# Reading a Greasy Loop Between Two Charges: Antibody Mutations Against an OmpR/PhoB-Type Domain

The target is an OmpR/PhoB-type domain from Serratia, a member of a family best known for binding DNA. The antibody is an Fv, a VH and a VL domain that meet the target together. Every structure and every binding outcome here is computed, not measured, so each effect on binding is a prediction.

Target sequence: MLMGIMKGEIYGFLIDEEILFDINKKRLIRFSDDTELRAVTISAVSLSVNLVRLLTLLLTSEKGVVVSKNDILNNVWEDNNLSSSSQRLWHAINELRRKLMAMGLSSDFISSVRDSGYFINNHKVTPLFYG

Starting sequence: VH: EVQLVQSGAEVKKPGASVKVSCKASGYDSNFPLSYWVRQAPGQGLEWIGEIFLNSGKTNFNEKFKSRATLTVDTSTSTAYLELSSLRSEDTAVYYCARVDQNYYWGQGTLVTVSS VL: DIQMTQSPSSLSASVGDRVTITCKASQNILTWLAWFQQKPGKAPKGLIRSATTLLSGVPSRFSGSGSGTDFTLTISSLQPEDFATYYCQQSALGTWTFGQGTKVEIK

This is the structural model for those sequences.
Amino acid sequence: MLMGIMKGEIYGFLIDEEILFDINKKRLIRFSDDTELRAVTISAVSLSVNLVRLLTLLLTSEKGVVVSKNDILNNVWEDNNLSSSSQRLWHAINELRRKLMAMGLSSDFISSVRDSGYFINNHKVTPLFYG
Amino acid sequence: EVQLVQSGAEVKKPGASVKVSCKASGYDSNFPLSYWVRQAPGQGLEWIGEIFLNSGKTNFNEKFKSRATLTVDTSTSTAYLELSSLRSEDTAVYYCARVDQNYYWGQGTLVTVSS
Amino acid sequence: DIQMTQSPSSLSASVGDRVTITCKASQNILTWLAWFQQKPGKAPKGLIRSATTLLSGVPSRFSGSGSGTDFTLTISSLQPEDFATYYCQQSALGTWTFGQGTKVEIK
């Protein structure tokens, strides 16, 4: 899965038709239409490489499919040190949630399933392709 | 092991409605997604729609959007499909499914619509 | 709308044969593809999710490959219990679409 994305097959994702996740530029961009101002409002936040990998993995999973903690660890980090794996994952998920919430997404956009993993909740996600 | 048990077969007249239930048992964790598929006699599988169990948000195949209603009762782990304004071409086996890391399917409910 | 085209629509094979079934999407769906097996009178059973991920309890003779628009289900050595109809299914772009099915029959 990440192999096709690393080959530049996909540019990013459009979330709820308003938020662009740009993989190569490592950022989230929100476009808002303000009819009072008759203008498009643009805001952006930057993502670390690991947050880009984490978000890409979650967004490329099928709707309703829970991405396991082990799959996240194996796909996001090369180091499989299990003694710190839960803390590393918890921190990354929470940081990503904060950045997604700054773009206007709800705290449950990334939802957890106890003792299992994470899934993307009830949002329109559209992959964007080069060419 | 998760088991999905559906309500029994229904015979309906054109213009009626049917409500099919699908209860999950043997597993008490939240499923993110529940969906419904039907299969007319001798035909392939046709997706009807889906419901996210934590939010209640639904998406439908446009063909069914005006006639189908999906609901969940999380206290009983039961999903419901209601299909209104039934026609003879709605005669099919109706399946529920739930998804987490695997796919879980109910046994199917035959709905026969005849005058 | 995304269309899923399976090939072939049916095939005859003997126990021990290698069987391949293809599924072509009308648009790039990444790896958002699952494979299901259905026997007469039974509900579908999941085999593969995410194009290549073998589901729990599915024999290792089943494998999936592909990404983008072209996907393949392979049964490396057909067994008597594998005679069934197989469906691919995609979940991209807010809708779920099944292929028309491939019936695998005994020769």

Residues are numbered sequentially along each chain. Binder residues are labeled VH or VL; the others belong to the target.

The site poses a mixed chemical problem. At its center is a loop where two opposite charges, E62 and K63, sit beside the small or greasy G64, V65 and V66. Around it lie hydrophobic strand residues, including V113, F119, P127 and F129. A binder has to cover the grease without leaving the charges unanswered. The starting VH rests P32 on G64, V66 and F119, and pairs E50 with K63. The VL sets W32 against T60, E62 and P127, while S50 hydrogen-bonds to E62.

Each candidate below changes one or two residues of the parent sequence, which is the best design so far.

## VL S50M

S50 in CDR-L2 meets E62 twice, through a backbone hydrogen bond and a side-chain one. The mutation replaces this small polar residue with a longer, greasy methionine.

Predicted binding is essentially unchanged, and the parent stays. M50 packs against E62 but gives up both hydrogen bonds, while VH Y103 gains one to the same residue. That replacement may be why the loss costs so little.

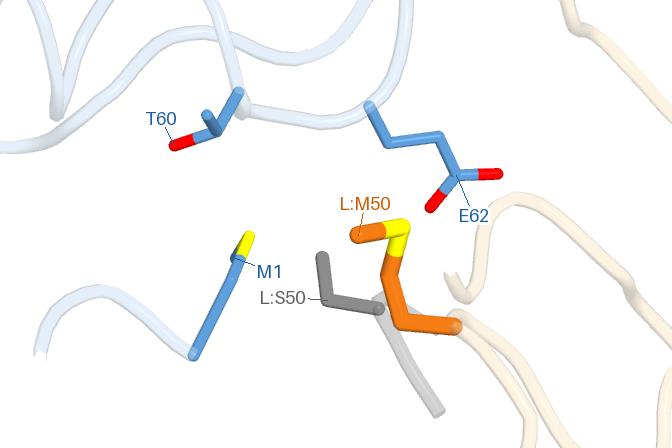
Close-up of VL S50M near target residues M1, T60 and E62, with the old side chain in gray, the new one in orange and the target's residues in blue. The close-ups each come from a single predicted structure, whose polar contacts are dashed; the text goes by what most predictions agree on, which may be fewer bonds.

## VL R49K/S50R

This candidate changes two neighbors. R49, a framework residue, packs on V65, and S50 makes its two hydrogen bonds to E62. Lysine keeps the positive charge at 49, and arginine adds one at 50.

The pair is expected to hurt badly, so the parent is kept. The model finds no reliable placement for either new residue, which leaves no contacts to explain the result. Extra positive charge near E62 looks attractive on paper, but here it is evidently not enough.

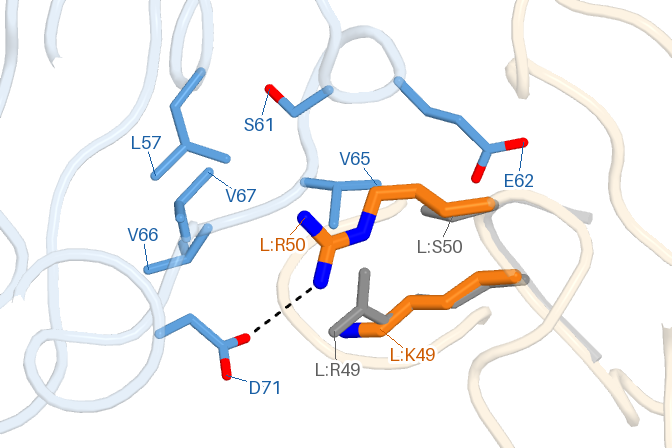
Close-up of VL S50R and R49K with target residues L57, S61, E62, V65, V66, V67 and D71.

## VH D100N with VL L30I

D100 in CDR-H3 shares a backbone-to-backbone hydrogen bond with V66. On the other chain, L30 in CDR-L1 packs on I10 and F129. One mutation removes a negative charge; the other swaps one greasy side chain for another of similar size.

Predicted binding is stronger, and this candidate becomes the new parent. N100 keeps the backbone bond to V66, while I30 now packs on P127 and F129. Losing a charge beside a hydrophobic valine may help, but the mutations came together and neither can claim the gain.

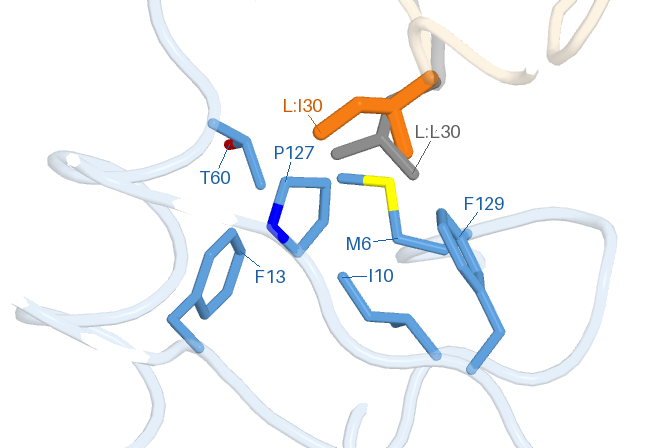
Close-up of VL L30I with target residues M6, I10, F13, T60, P127 and F129.

## VL L33M/R49S

L33 in CDR-L1 comes only marginally close to E62, whereas R49 lies against V65. The candidate puts methionine at 33 and a short, uncharged serine at 49.

Predicted binding is weaker, and the parent stands. M33 is as marginal as the leucine was, and S49 only grazes E62 and V65. New hydrogen bonds appear nearby, including one from VH Y103 to E62, but VL W32 loses its packing on E62. Serine's smaller size may leave V65 less covered, though the pair does not isolate that effect.

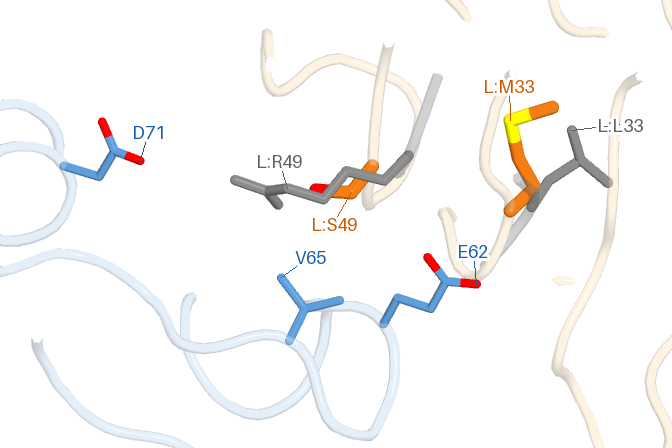
Close-up of VL R49S and L33M with target residues E62, V65 and D71.

## VL S50Y

Position 50 is changed again, this time alone. The serine's two hydrogen bonds to E62 are at stake, and tyrosine brings a large aromatic ring with a polar end.

This mutation is expected to hurt severely, so S50 remains. No trustworthy pose emerges for Y50, and the contacts cannot say why. One plausible reading is that a bulky ring does not fit where a small serine did.

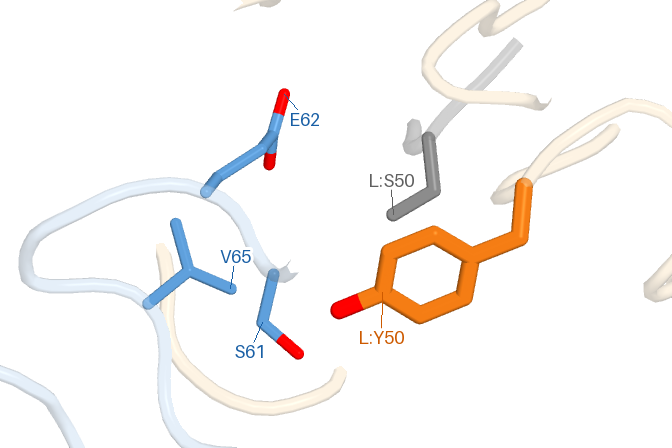
Close-up of VL S50Y with target residues S61, E62 and V65.

## VH L33P

L33 in CDR-H1 packs on K63 and G64, laying a greasy side chain over the middle of the loop. Proline is also nonpolar, but smaller.

Predicted binding is weaker, and the parent is retained. P33 makes only slight contact with G64 and none with K63. VH Y103 and VL S91 gain hydrogen bonds to E62, but VL S50 loses both of its own. The smaller side chain probably covers too little of the loop.

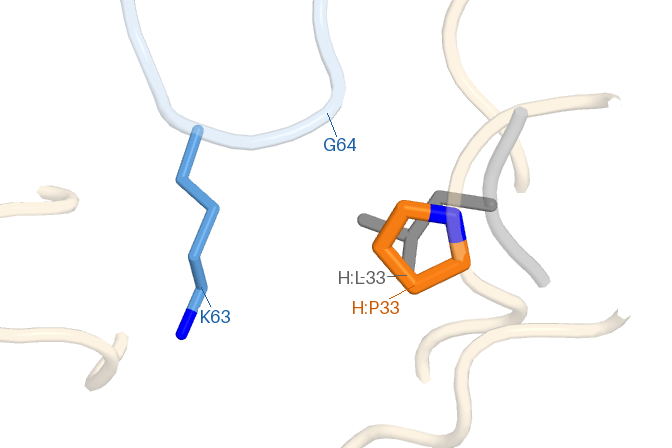
Close-up of VH L33P with target residues K63 and G64.

## VH N30S with VL S50K

N30 in CDR-H1 packs on V113, at the VH side of the site. The candidate shortens it to serine and also places lysine at VL S50, the residue that hydrogen-bonds to E62.

The predicted result is a near tie, so the parent does not change. S30 just grazes V66 and V113. K50 keeps the backbone bond to E62 and packs on it, and neighboring VL R49 now forms a salt bridge with that glutamate. Better charge pairing at E62 may offset thinner contact at V113.

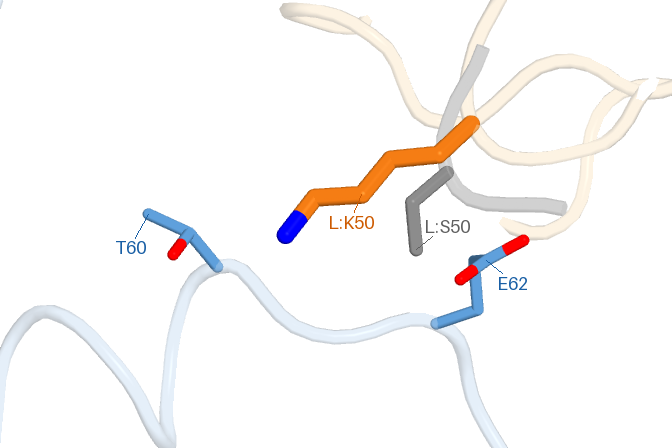
Close-up of VL S50K with target residues T60 and E62.

## VH V99H

V99 in CDR-H3 packs on G64 in the current parent. Histidine is larger, and it can hydrogen-bond where valine cannot.

The model expects no real difference, and V99 stays. H99 hydrogen-bonds to the backbone of K63 and packs on both G64 and V65. These contacts look richer than valine's, so they do not explain the lack of a gain.

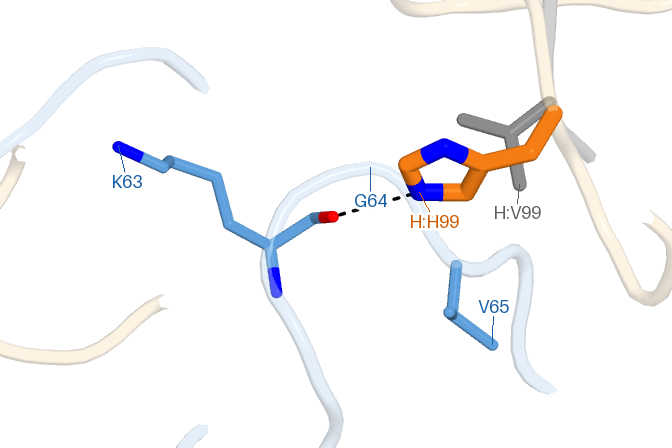
Close-up of VH V99H with target residues K63, G64 and V65.

## VH N30F

N30 is back in its original form, packing on V113. This mutation exchanges the polar asparagine for a large aromatic residue.

It is expected to help, and F30 is carried into the new parent. The ring packs on V113 and also reaches F119. Other contacts shift as well: VH N54 hydrogen-bonds to S111, while VH N59 loses its bond to N122. Greater hydrophobic coverage is the likeliest reason for the gain.

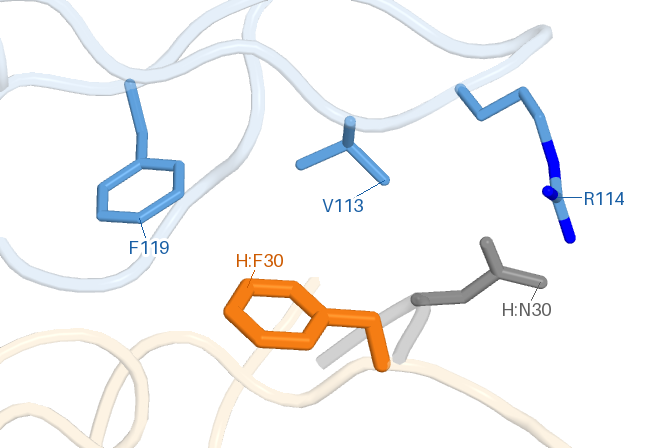
Close-up of VH N30F with target residues V113, R114 and F119.

## VL S50F/L93I

S50 still holds E62 through its two hydrogen bonds, and L93 in CDR-L3 lies only loosely against P127. Phenylalanine goes in at 50 and isoleucine at 93.

Predicted binding is much weaker, and neither mutation is kept. F50 packs on S61 and E62 without the hydrogen bonds, while I93 packs on V125. Across the interface, VH F52 loses F119 and H123. Methionine at 50 also gave up the serine's bonds at no predicted cost, so the ring's rigid bulk is a likelier culprit than the missing bonds alone.

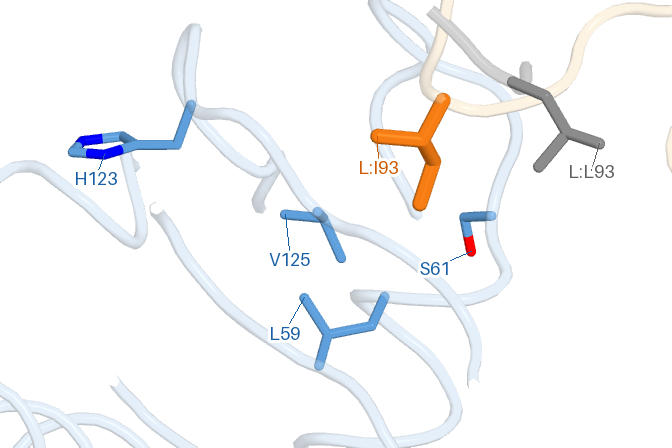
Close-up of VL L93I, with the old binder laid onto the new pose, and target residues L59, S61, H123 and V125.

## VH N100T with VL G94Y

In this parent, N100 sits lightly against G64 and V65, and G94 in CDR-L3 is similarly close to K63 and H123. Threonine keeps position 100 small and uncharged, but tyrosine puts a large side chain where glycine had none.

The pair is expected to hurt greatly, and the parent remains. T100 forms a backbone-to-backbone bond with V66, and Y94 packs on K124 while its backbone bonds to K63. Those are gains on paper, though VH K57 loses a salt bridge with D108. The tyrosine may crowd the site, but the contacts do not settle it.

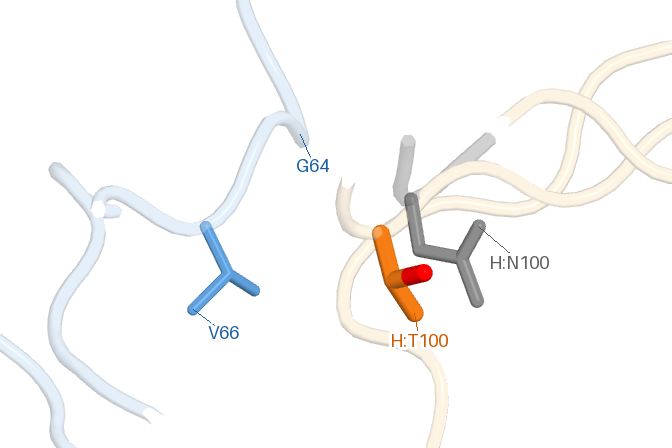
Close-up of VH N100T with target residues G64 and V66.

## VH F30I/N100E

F30 packs on V113 and F119, while N100 has its light contact with G64 and V65. Isoleucine keeps position 30 greasy but drops the ring, and glutamate brings a negative charge to position 100.

Predicted binding is weaker, so both parent residues stay. I30 holds V113 but loses F119. E100 bonds to V66 backbone to backbone, packs on it, and adds a hydrogen bond to S116. Even so, a charge pressed against a greasy valine is a plausible cost, in keeping with the earlier gain that included D100N.

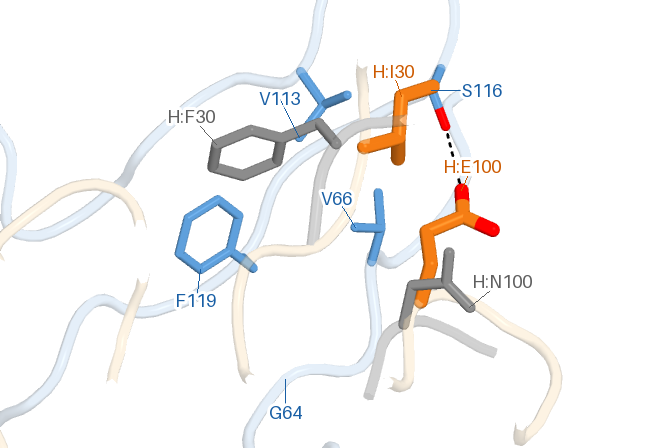
Close-up of VH N100E and F30I with target residues G64, V66, V113, S116 and F119.

## VL N28W/W32H

Both positions are in CDR-L1. N28 packs on F129, while W32 hydrogen-bonds to the backbone of T60 and packs on T60, E62 and P127. The candidate moves the tryptophan's bulk to 28 and leaves a smaller histidine at 32.

The predicted loss is large, and the parent holds. W28 packs on G8 and F129. H32 keeps its bond to T60 and still touches E62, but no longer covers P127, and VH F52 loses several contacts. Histidine is smaller and more polar, so it probably covers the greasy surface less well.

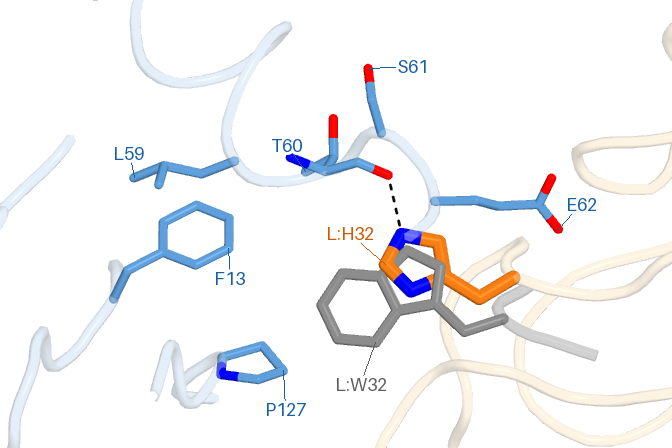
Close-up of VL W32H with target residues F13, L59, T60, S61, E62 and P127.

## VH P32D with VL R49L

P32 in CDR-H1 packs on G64, V66 and F119, and VL R49 lies lightly against E62 and V65. Aspartate makes the first position negative, and leucine removes the positive charge from the second.

Predicted binding falls sharply, and the parent is unchanged. Neither new residue settles into a dependable pose, so there are no contacts to interpret. A charged aspartate facing V66 and F119 is a plausible mismatch, but the double change cannot confirm it.

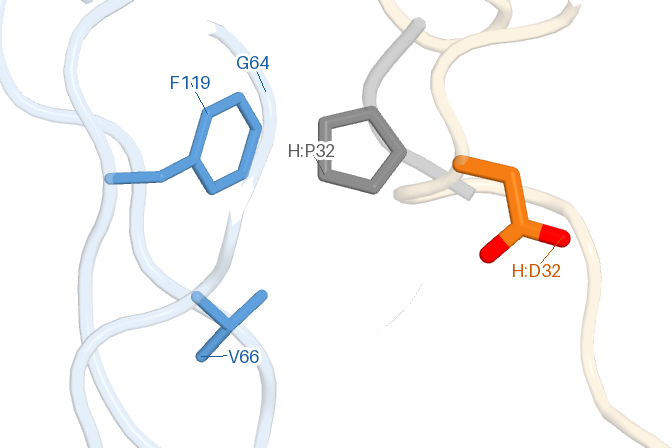
Close-up of VH P32D with target residues G64, V66 and F119.

## VH L33H with VL G94Y

L33 again offers its greasy contact with K63 and G64, and G94 its light one with K63 and H123. Histidine replaces the leucine, and the tyrosine at 94 returns with a new partner.

This pair, too, is expected to hurt greatly, and the parent stays. H33 keeps G64 but loses K63, and Y94 again packs on K124. VH F30 and N54 both lose their packing on F119. Histidine's polarity may suit this spot poorly, although Y94 could share the blame.

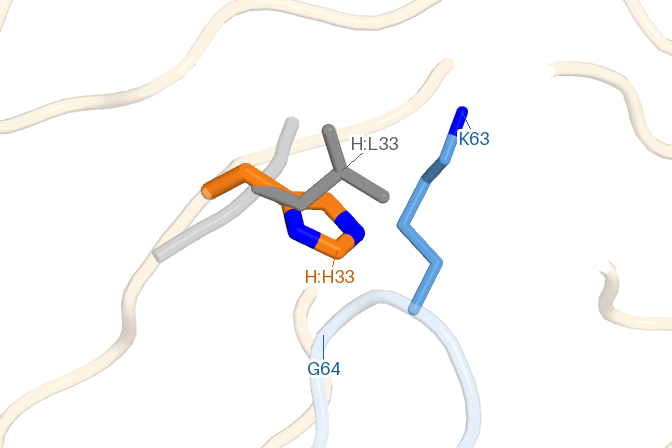
Close-up of VH L33H with target residues K63 and G64.

## VH P32I/N100S

P32 covers G64, V66 and F119, while N100 rests lightly near G64 and V65. Isoleucine preserves the greasy character at 32, and serine is a smaller polar choice at 100.

Predicted binding is again much weaker, so the parent carries on. I32 packs on the same three residues as proline, and S100 still makes only light contact. The direct contacts therefore do not explain the drop. VH F30 and F52 both lose F119, which may be part of it.

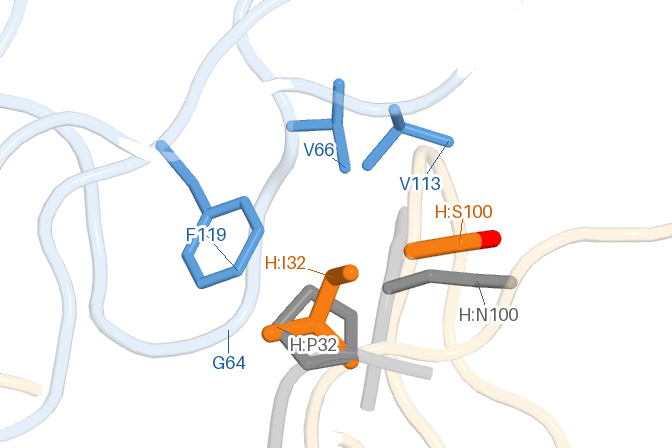
Close-up of VH P32I and N100S with target residues G64, V66, V113 and F119.

## VH F30D with VL W96R

F30 packs on V113 and F119, and W96 in CDR-L3 only skims K63. The candidate trades both aromatics for charged residues: a negative aspartate and a positive arginine.

Predicted binding is stronger, and this becomes the best sequence. D30 barely meets V113. R96 hydrogen-bonds to the backbone of K63, despite sitting close to that lysine's like charge. VH N100 regains its backbone bond to V66, and VH N54 bonds to N121. The new polar contacts may outweigh the lost grease, but the pair does not show which mutation helps.

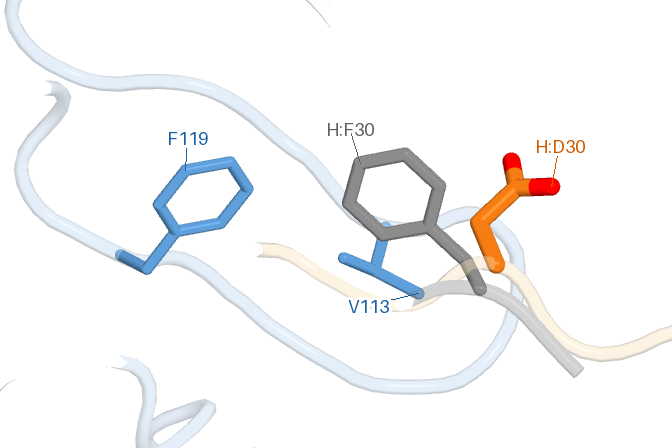
Close-up of VH F30D with target residues V113 and F119.

## The final sequence

The overall best is this last candidate. It differs from the start by N30D and D100N in VH, and by L30I and W96R in VL. Its predicted binding is far stronger than the starting design's.

Final sequence: VH: EVQLVQSGAEVKKPGASVKVSCKASGYDSDFPLSYWVRQAPGQGLEWIGEIFLNSGKTNFNEKFKSRATLTVDTSTSTAYLELSSLRSEDTAVYYCARVNQNYYWGQGTLVTVSS VL: DIQMTQSPSSLSASVGDRVTITCKASQNIITWLAWFQQKPGKAPKGLIRSATTLLSGVPSRFSGSGSGTDFTLTISSLQPEDFATYYCQQSALGTRTFGQGTKVEIK

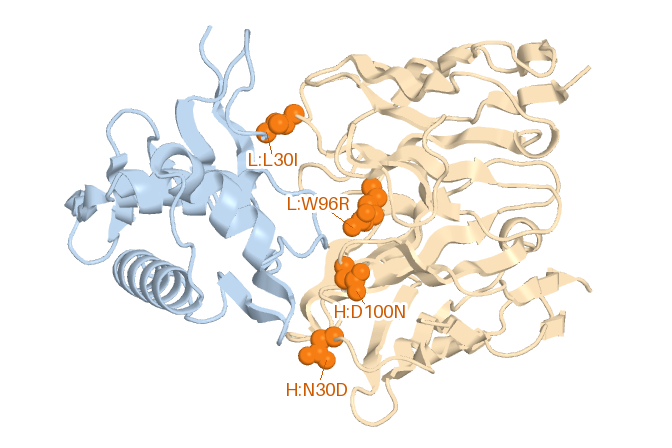
The whole final complex, with the target in pale blue, the binder in pale orange and the side chains that differ from the start as orange spheres.

## What this target wants from a binder

The predictions favor a binder that covers the loop from E62 to V66 with compact, well-fitted side chains. In VH, that means keeping L33 over K63 and G64: proline alone is predicted to be weaker, and histidine fares badly in a pair. P32 also looks worth keeping, though aspartate and isoleucine were tried there only alongside other mutations. At VH 100, uncharged asparagine is the best choice seen. Glutamate, threonine and serine all appear in weaker pairs, so lack of charge is not sufficient by itself.

In VL, W32 and a greasy residue at 30 cover the hydrophobic strands near P127 and F129. S50 answers E62 with hydrogen bonds. Methionine is tolerated there, as is lysine in a pair, but tyrosine is predicted to be much worse, and phenylalanine points the same way. R49 merits caution, since every pair that replaces it loses predicted binding. So does G94, where tyrosine twice accompanies a large loss.

VH 30 resists a simple rule. Phenylalanine helps alone, yet aspartate replaces it in the best design, arriving together with R96. Testing those two mutations separately would show whether the arginine's bond to the K63 backbone carries the gain. Until then, the safest reading is to cover the grease, answer E62, and avoid bulky rings at VL 50 and negative charge at VH 100.